The target was an anti-sigma factor antagonist from Pseudomonadota.

Target sequence: MTEDFIHFDKNDELCIIYVSGEVDLSNSAEVRKTILSALKTTPEVVVNLAHVEYIDSSGIAAMVEGLQFANSHGKTFGLSKPSKQVRSILELARLDQVFRID

Starting minibinder: HPADRREIERLKERAKELLRLFLRVIRKYEGKYAEMVRRANGRPAKRDVRRLKRQKDREFAPIFRGFQEVIARAGELGAGREYVEVLEEVFSE

Here is the predicted structure of the unmutated complex.
Amino acid sequence: MTEDFIHFDKNDELCIIYVSGEVDLSNSAEVRKTILSALKTTPEVVVNLAHVEYIDSSGIAAMVEGLQFANSHGKTFGLSKPSKQVRSILELARLDQVFRID
Amino acid sequence: HPADRREIERLKERAKELLRLFLRVIRKYEGKYAEMVRRANGRPAKRDVRRLKRQKDREFAPIFRGFQEVIARAGELGAGREYVEVLEEVFSE
């Protein structure tokens, strides 16, 4: 069964966005728009990265923009369950120390 | 120490500039990708997508090196923790 690239599960307090596969220039705008849309209607958003096999600079930018929006609007934004490879990418820029990571 | 404090402030301003450049480059290339998709009626050639990604990576490379230089200099000044605070401040804009 093929899983969707991105979907979410939410209530009034929390939205969990599930991303899977590879995040790159071909889909990073969709990730960003999904994150920002969730932050506009929910006080806490978490991006679950458990099934993300690869993320490039454009995917990282989507996460950064989510954090900026959340911080500017009194919201909470975090990441959960990044793979070892994804975590290593975050660590190269010390972003692992800036994001709330599950 | 006042001299160290001035240098730390310069590093903070540099990090803010680098972040703005980073996001500008990404949005530029998201726009180029969207236009490529429109011109190709939803089916851009894989080689053209790969070429665009390489162009993005070439523009990103000096920005990433700039971040690495800021991180290194902050570490030399014993200011690694303050670099994280700088990023948090920048992410609050």

Every structure and outcome described here came from a model prediction, and none from an experiment.

The first design made the mutations R27L/Y29E/V90R, with the starting sequence as the template. In binder helix 1, Arg27 had formed a salt bridge with target Glu65 while lying against the like-charged Arg32, and Tyr29 had rested on target Leu25. Val90, in helix 3, had grazed target Gln68. Carrying these mutations, the binder was predicted to be far weaker than the template. It could not be placed reliably on the target, so the new contacts were unknown. Losing the salt bridge and putting a charge beside a leucine were both plausible costs.

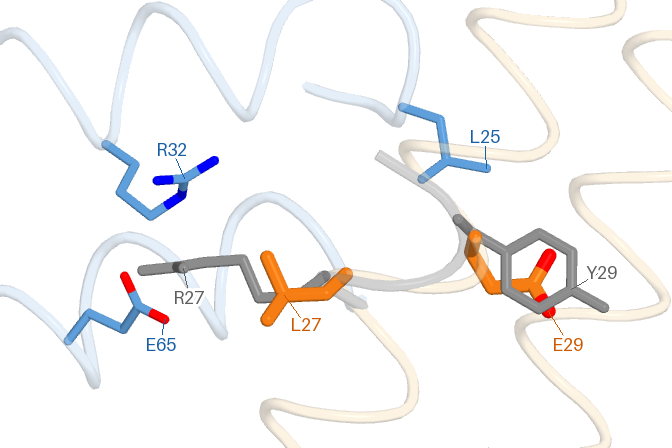
R27L and Y29E with target Leu25, Arg32 and Glu65, showing old side chains in gray, new ones in orange and target residues in blue. Throughout, dashed lines are the polar contacts of just the one model drawn; a bond that most other predictions lack is treated as absent in the text.

Y33K replaced a helix 1 tyrosine that had covered target Leu25 and Ser26. The model suggested that this greatly hindered recognition of the target. The lysine stayed against Ser26 and hydrogen-bonded to its backbone, and binder Tyr83 gained a bond to the backbone of target Ala93, but position 33 no longer reached Leu25. That target leucine probably needed nonpolar cover that the added hydrogen bonds could not replace.

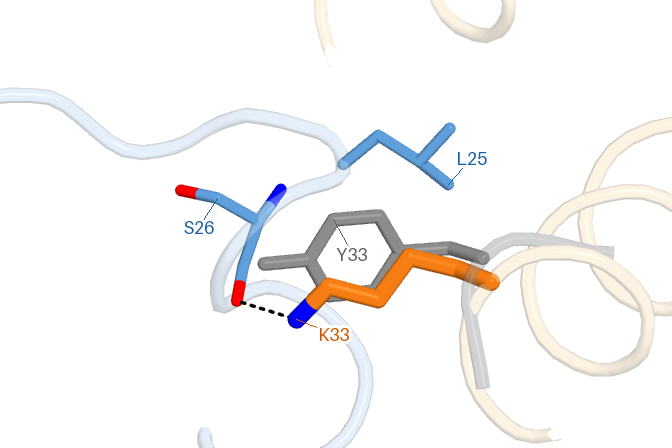
Y33K beside target Leu25 and Ser26.

F60I changed a helix 2 phenylalanine whose ring had leaned on target Ser57. It was a predicted gain for binding, and this design became the template. The isoleucine only brushed Ser57, so the contacts did not explain the improvement. A smaller side chain may simply have fitted more easily next to the serine.

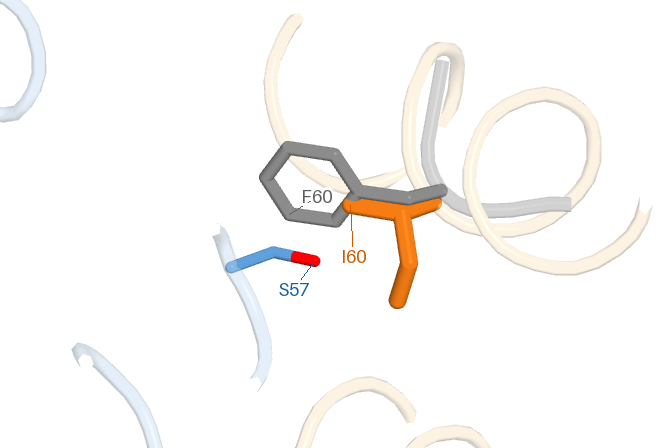
F60I beside target Ser57.

F22L altered a helix 1 residue that had lain across target Ser57 and Ala61. This variant was expected to bind less tightly than the template. Leu22 made no lasting contact with the target, and although binder Ile60 settled against Ser57, binder Tyr83 left target Gln97. Leucine probably lacked the reach and broad face that let an aromatic ring meet this target helix.

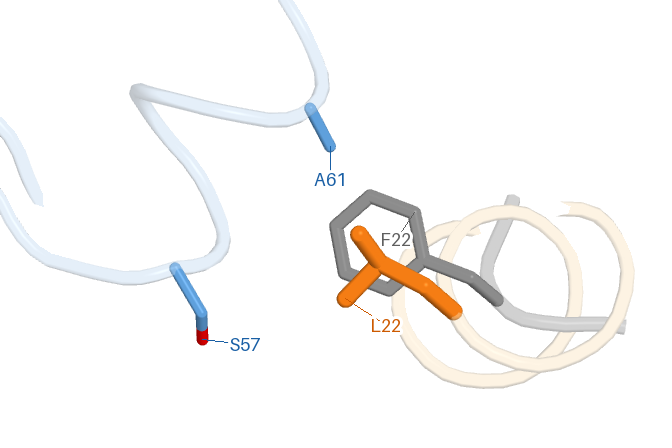
F22L with target Ser57 and Ala61.

L23R/R27G/Y33F fell entirely within helix 1. Leu23 had touched target Ala61 and Glu65, Arg27 had paired with that same glutamate, and Tyr33 had covered target Leu25 and Ser26. With these mutations, the binder was modelled as weaker than the template. Arg23 hydrogen-bonded to target Gln68 in place of the old contacts, Gly27 held nothing, and Phe33 kept the tyrosine's partners. The cost therefore seemed more likely to lie in lost packing at position 23 or a helix-loosening glycine at 27, though neither was isolated.

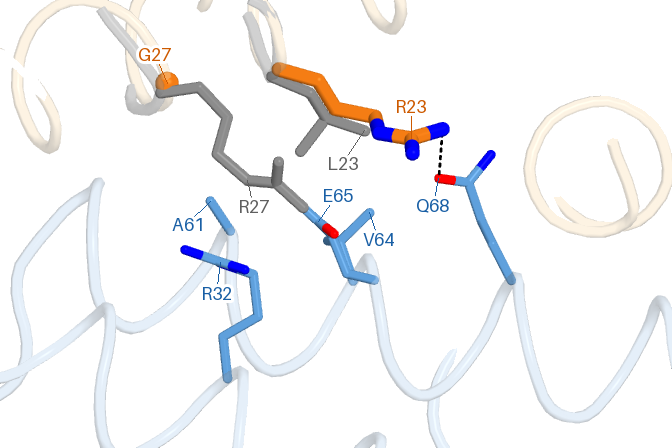
L23R and R27G with target Arg32, Ala61, Glu65 and Gln68.

G75D added an acidic side chain at a helix 2 position that had made no regular contact with the target. The model indicated no real effect on recognition, and the template was kept. Asp75 formed a salt bridge with target Arg94, while binder Asp57 came close to the like-charged target Asp56. The new ion pair may have earned little more than it cost to draw both charges away from water.

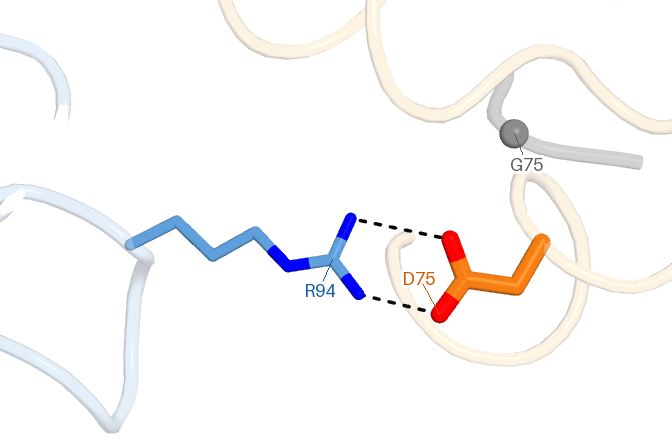
G75D beside target Arg94.

Y29F/F67M/F91A changed a residue in each binder helix. Tyr29 had rested on target Leu25, and Phe67 had skimmed target Ala93. Phe91 had sat among target Val64, Leu67, Leu95 and Val98, with a backbone hydrogen bond to Asn71. The combination was computed to be binding-neutral and was not carried forward. Phe29 kept Leu25, Met67 lightly met target Ala93 and Arg94, and Ala91 only grazed target Leu67 and Gln68. Either the ring at 91 mattered less than its contacts implied, or gains elsewhere, such as binder Ser92 against target Asn71, made up for it.

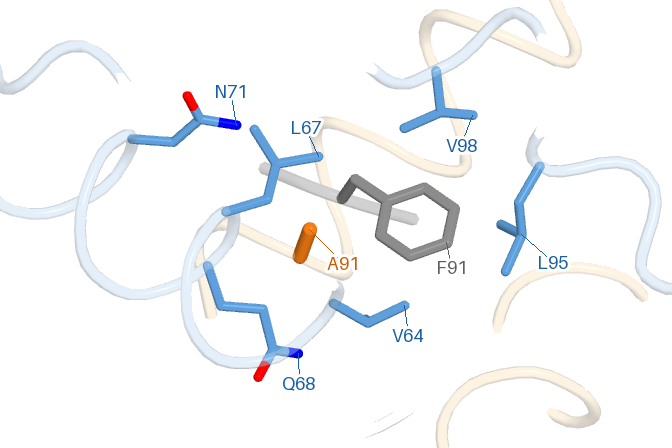
F91A with target Val64, Leu67, Gln68, Leu95 and Val98.

Y83T/L87Q/F91Y reworked helix 3, where Tyr83 had touched target Gln97, Leu87 had touched target Val98, and Phe91 had occupied the nonpolar patch around target Leu67. The variant was predicted to bind about as tightly as the template, which stayed in place. Thr83 lost contact, Gln87 remained on Val98 and hydrogen-bonded to the backbone of target Arg94, and Tyr91 reproduced the phenylalanine's contacts. This face of the binder appeared to tolerate added polarity.

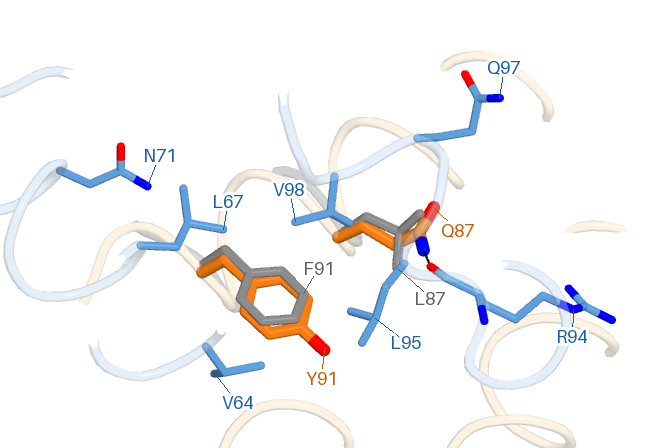
F91Y and L87Q with target Val64, Leu67, Arg94, Leu95 and Val98.

In L52R/K56Y/V84Q, both helix 2 residues had lain against target Leu25, and Lys56 had also made a salt bridge to target Asp56 and a hydrogen bond to target Ser57. Val84, in helix 3, had brushed target Gln97. Carrying this set, the binder was expected to be much weaker than the template. Arg52 lost the target, and Gln84 made only glancing contacts. Tyr56 kept Leu25 and bonded to Ser57 and the backbone of target Ser58, while binder Lys53 took over the pairing with Asp56. That substitute perhaps could not make up for losing both the charge at binder position 56 and the packing at 52.

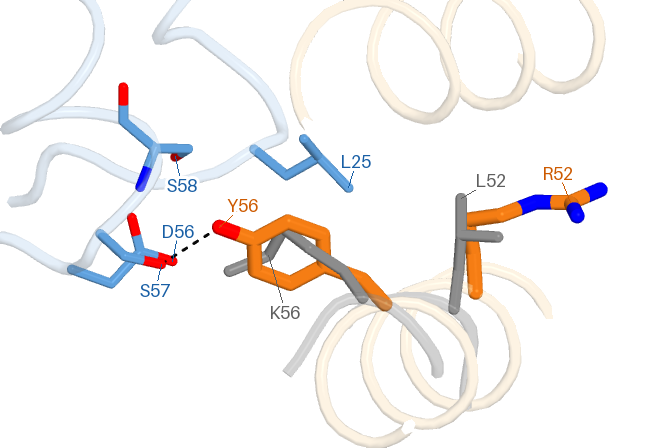
K56Y and L52R with target Leu25, Asp56, Ser57 and Ser58.

E30Y replaced a helix 1 glutamate that had hydrogen-bonded to target Ser28, touched Ala29 and formed a salt bridge with Arg32. The model suggested that recognition was essentially unchanged, and the mutation was not kept. Tyr30 lay along those same target residues and bonded to the backbone of target Ser58. Ring packing and a new hydrogen bond apparently stood in for the charged interaction.

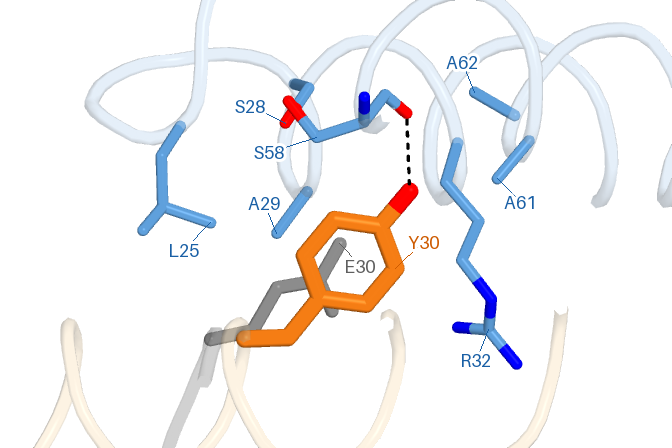
E30Y with target Ser28, Ala29, Arg32 and Ser58.

R27E/L87K/F91V reversed the charge of the binder arginine paired with target Glu65 and changed two helix 3 residues that had shared target Val98. The set was neutral for predicted binding and left the template as it was. Glu27 had no stable partner, Lys87 hydrogen-bonded to target Gln97, and Val91 retained target Leu67 and Val98. Unless the mutations offset one another, neither the Arg27 salt bridge nor a large residue at 91 was essential.

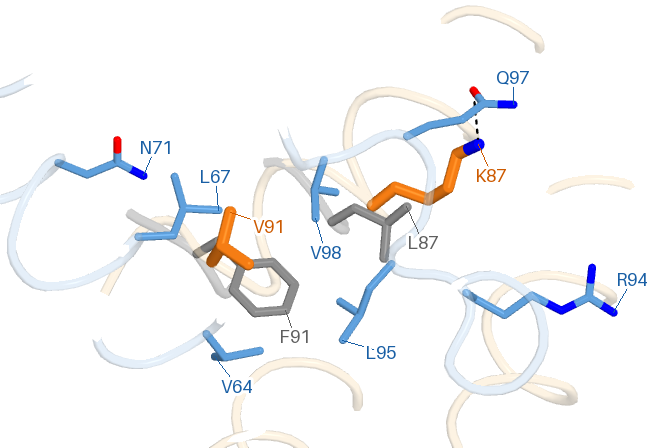
F91V and L87K with target Leu67, Leu95, Gln97 and Val98.

I26S shortened a helix 1 side chain that had nestled against target Ser57, Ser58 and Ala61. This variant was modelled as binding about as tightly as the template and was not adopted. Ser26 scarcely reached Ala61, but binder Phe22 gained contact with target Ile60, binder Ile60 with target Ser57, and binder Phe67 with target Ala93. Those adjustments may have compensated for the missing bulk.

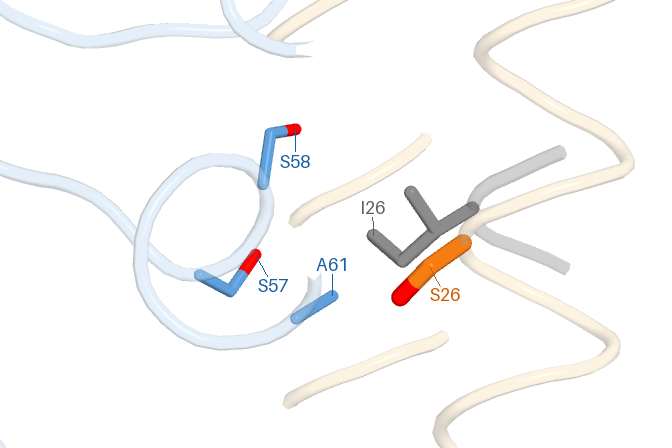
I26S with target Ser57, Ser58 and Ala61.

F22V/I26Q/I71S changed two helix 1 residues that had shared target Ser57 and Ala61, plus a helix 2 isoleucine that had leaned on target Arg94. With these mutations, the binder was computed to be far weaker than the template. Val22 only skimmed Ala61, Gln26 hydrogen-bonded to target Ser28 and Ser58, and Ser71 bonded to Arg94. Binder Lys56 lost its salt bridge to target Asp56. Removing the ring at 22 probably contributed, as F22L had suggested, and the glutamine may have disturbed the neighboring polar contacts.

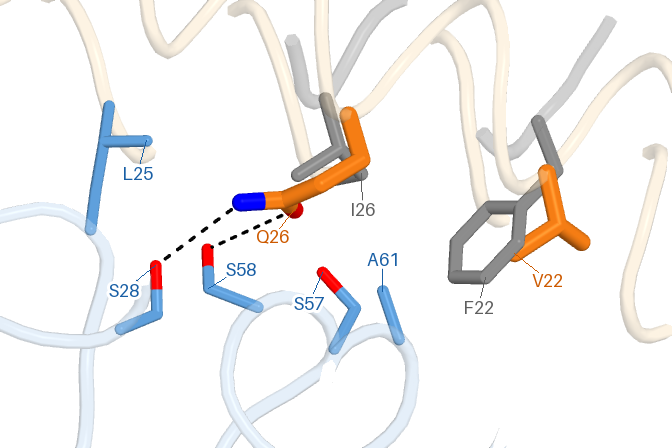
I26Q and F22V with target Ser28, Ser57, Ser58 and Ala61.

L23W/I26Q/K56R replaced two aliphatic binder residues that had met target Ala61, along with the lysine that had engaged target Leu25, Asp56 and Ser57. The model indicated that recognition was severely hindered. Trp23 spread over target Ala61, Val64 and Glu65, and Gln26 bonded to Ser57. Arg56 kept only the salt bridge, and binder Tyr29 came away from Leu25. Larger side chains may have shifted the binder out of register, and charge alone might not have reproduced the lysine's role, but the effects could not be separated.

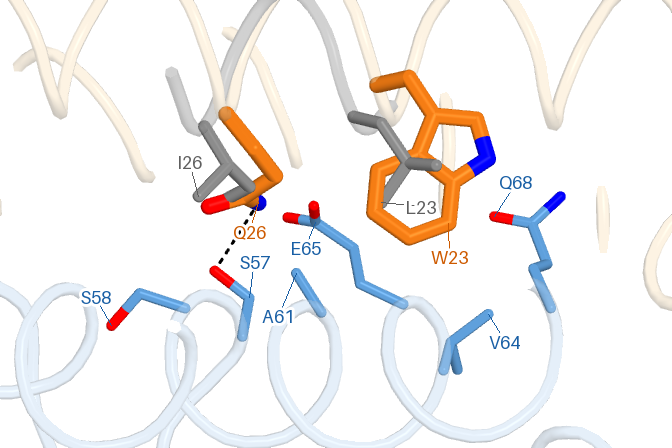
L23W and I26Q with target Ser57, Ala61, Val64 and Glu65.

L23V/R27K/D57E kept each residue's chemical class. Leu23 had touched target Ala61 and Glu65, Arg27 had paired with Glu65, and Asp57, in helix 2, had grazed target Ser57. The set was a predicted loss for binding. Val23 no longer reached Ala61, whereas Lys27 preserved the arginine's contacts. Glu57 hydrogen-bonded to Ser57 but brought its negative charge near target Asp56. Thinner packing, charge repulsion or both could have been responsible.

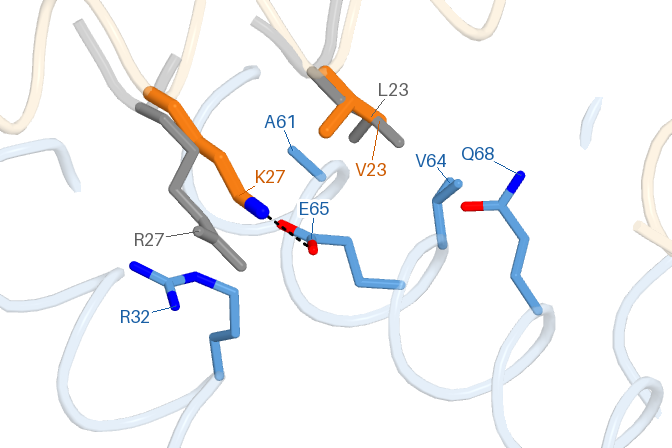
R27K and L23V with target Arg32, Ala61 and Glu65.

F22Y/Y33L/F67I changed three aromatic residues of the binder. Phe22 had lain across target Ser57 and Ala61, Tyr33 had covered target Leu25 and Ser26, and Phe67 had skimmed target Ala93. The variant was expected to bind more tightly than the template, and it became the new template. Tyr22 kept the ring's packing and added hydrogen bonds to the backbone of Ser57 and Ala61. Leu33 held the same loop residues as before, Ile67 made no persistent contact, and binder Lys56 gained a bond to target Ser58. The new hydroxyl was a plausible source of the gain, although no design tested it alone.

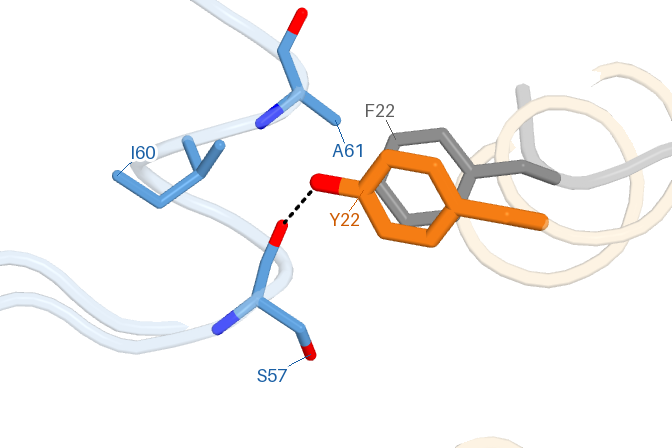
F22Y with target Ser57, Ile60 and Ala61.

L52Y/K56M/Q68F lay wholly in helix 2. Leu52 had rested on target Leu25, Lys56 had linked target Asp56, Ser57 and Ser58, and binder Gln68 had hydrogen-bonded to the backbone of target Leu92. Carrying these mutations, the binder was predicted to be far weaker than the template. Tyr52 only brushed Leu25, Met56 touched Leu25 and Ser58 without polar bonds, and Phe68 lay against target Ala93 and Arg94. Methionine has roughly lysine's shape but lacks its charged amine, so losing that polar network was a likely cause, with the other mutations possibly adding to it.

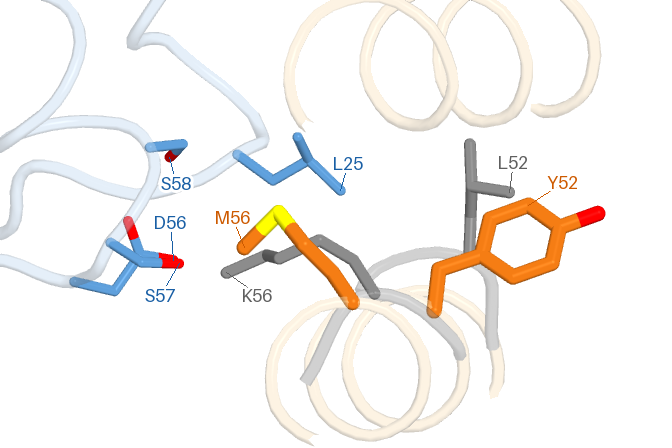
K56M and L52Y with target Leu25, Asp56, Ser57 and Ser58.

G75D was then made on the newer template, where binder Gly75 still had no consistent target contact. The model suggested that it did not affect recognition, and it was not retained. Asp75 again paired with target Arg94, this time with no changes elsewhere. The same result on two templates implied that this salt bridge added little.

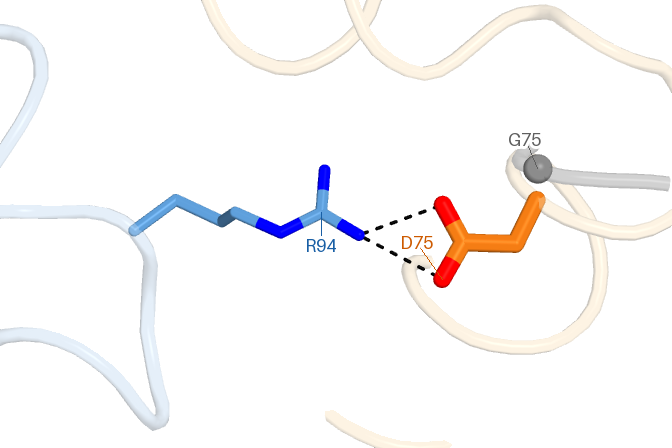
G75D with target Arg94.

The best design overall carried F22Y/Y33L/F60I/F67I. It ranked far above the starting sequence in predicted binding, and its interface was modelled with confidence.

Its sequence was: HPADRREIERLKERAKELLRLYLRVIRKYEGKLAEMVRRANGRPAKRDVRRLKRQKDREIAPIFRGIQEVIARAGELGAGREYVEVLEEVFSE

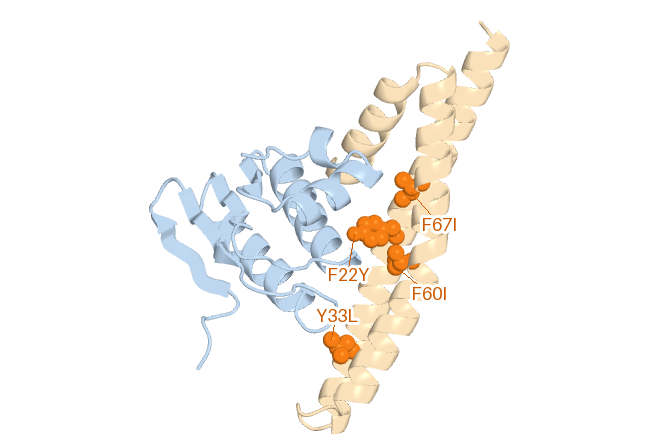
The whole final complex, with the target in pale blue, the binder in pale orange and the side chains that differ from the start as orange spheres.

Taken together, the predictions favored a binder that fitted closely around target Leu25 and the stretch from target Asp56 to Ala61. At binder position 22 they favored an aromatic ring, with the best design using a tyrosine that also bonded to the target backbone. At 33 they favored nonpolar cover for Leu25, which leucine or tyrosine supplied, and at 60 isoleucine over phenylalanine. Binder Lys56, bridging target Asp56 and the adjacent serines, appeared worth keeping, as did binder Leu23 and Leu52. Every design that replaced one of these ranked lower, though always with other mutations present.

The predictions were more forgiving of serine at binder position 26, tyrosine at 30, and the combinations that changed 87 and 91, despite the broad contacts of Phe91. A salt bridge from position 75 to target Arg94 brought no benefit, and those to target Arg32 and Glu65 seemed replaceable. The model disfavored smaller aliphatic residues at 22 and lysine at 33, and, less certainly, glutamine at 26 and a longer acidic side chain near target Asp56. Where a design gave up nonpolar cover of target Leu25, extra hydrogen bonds did not restore its predicted binding.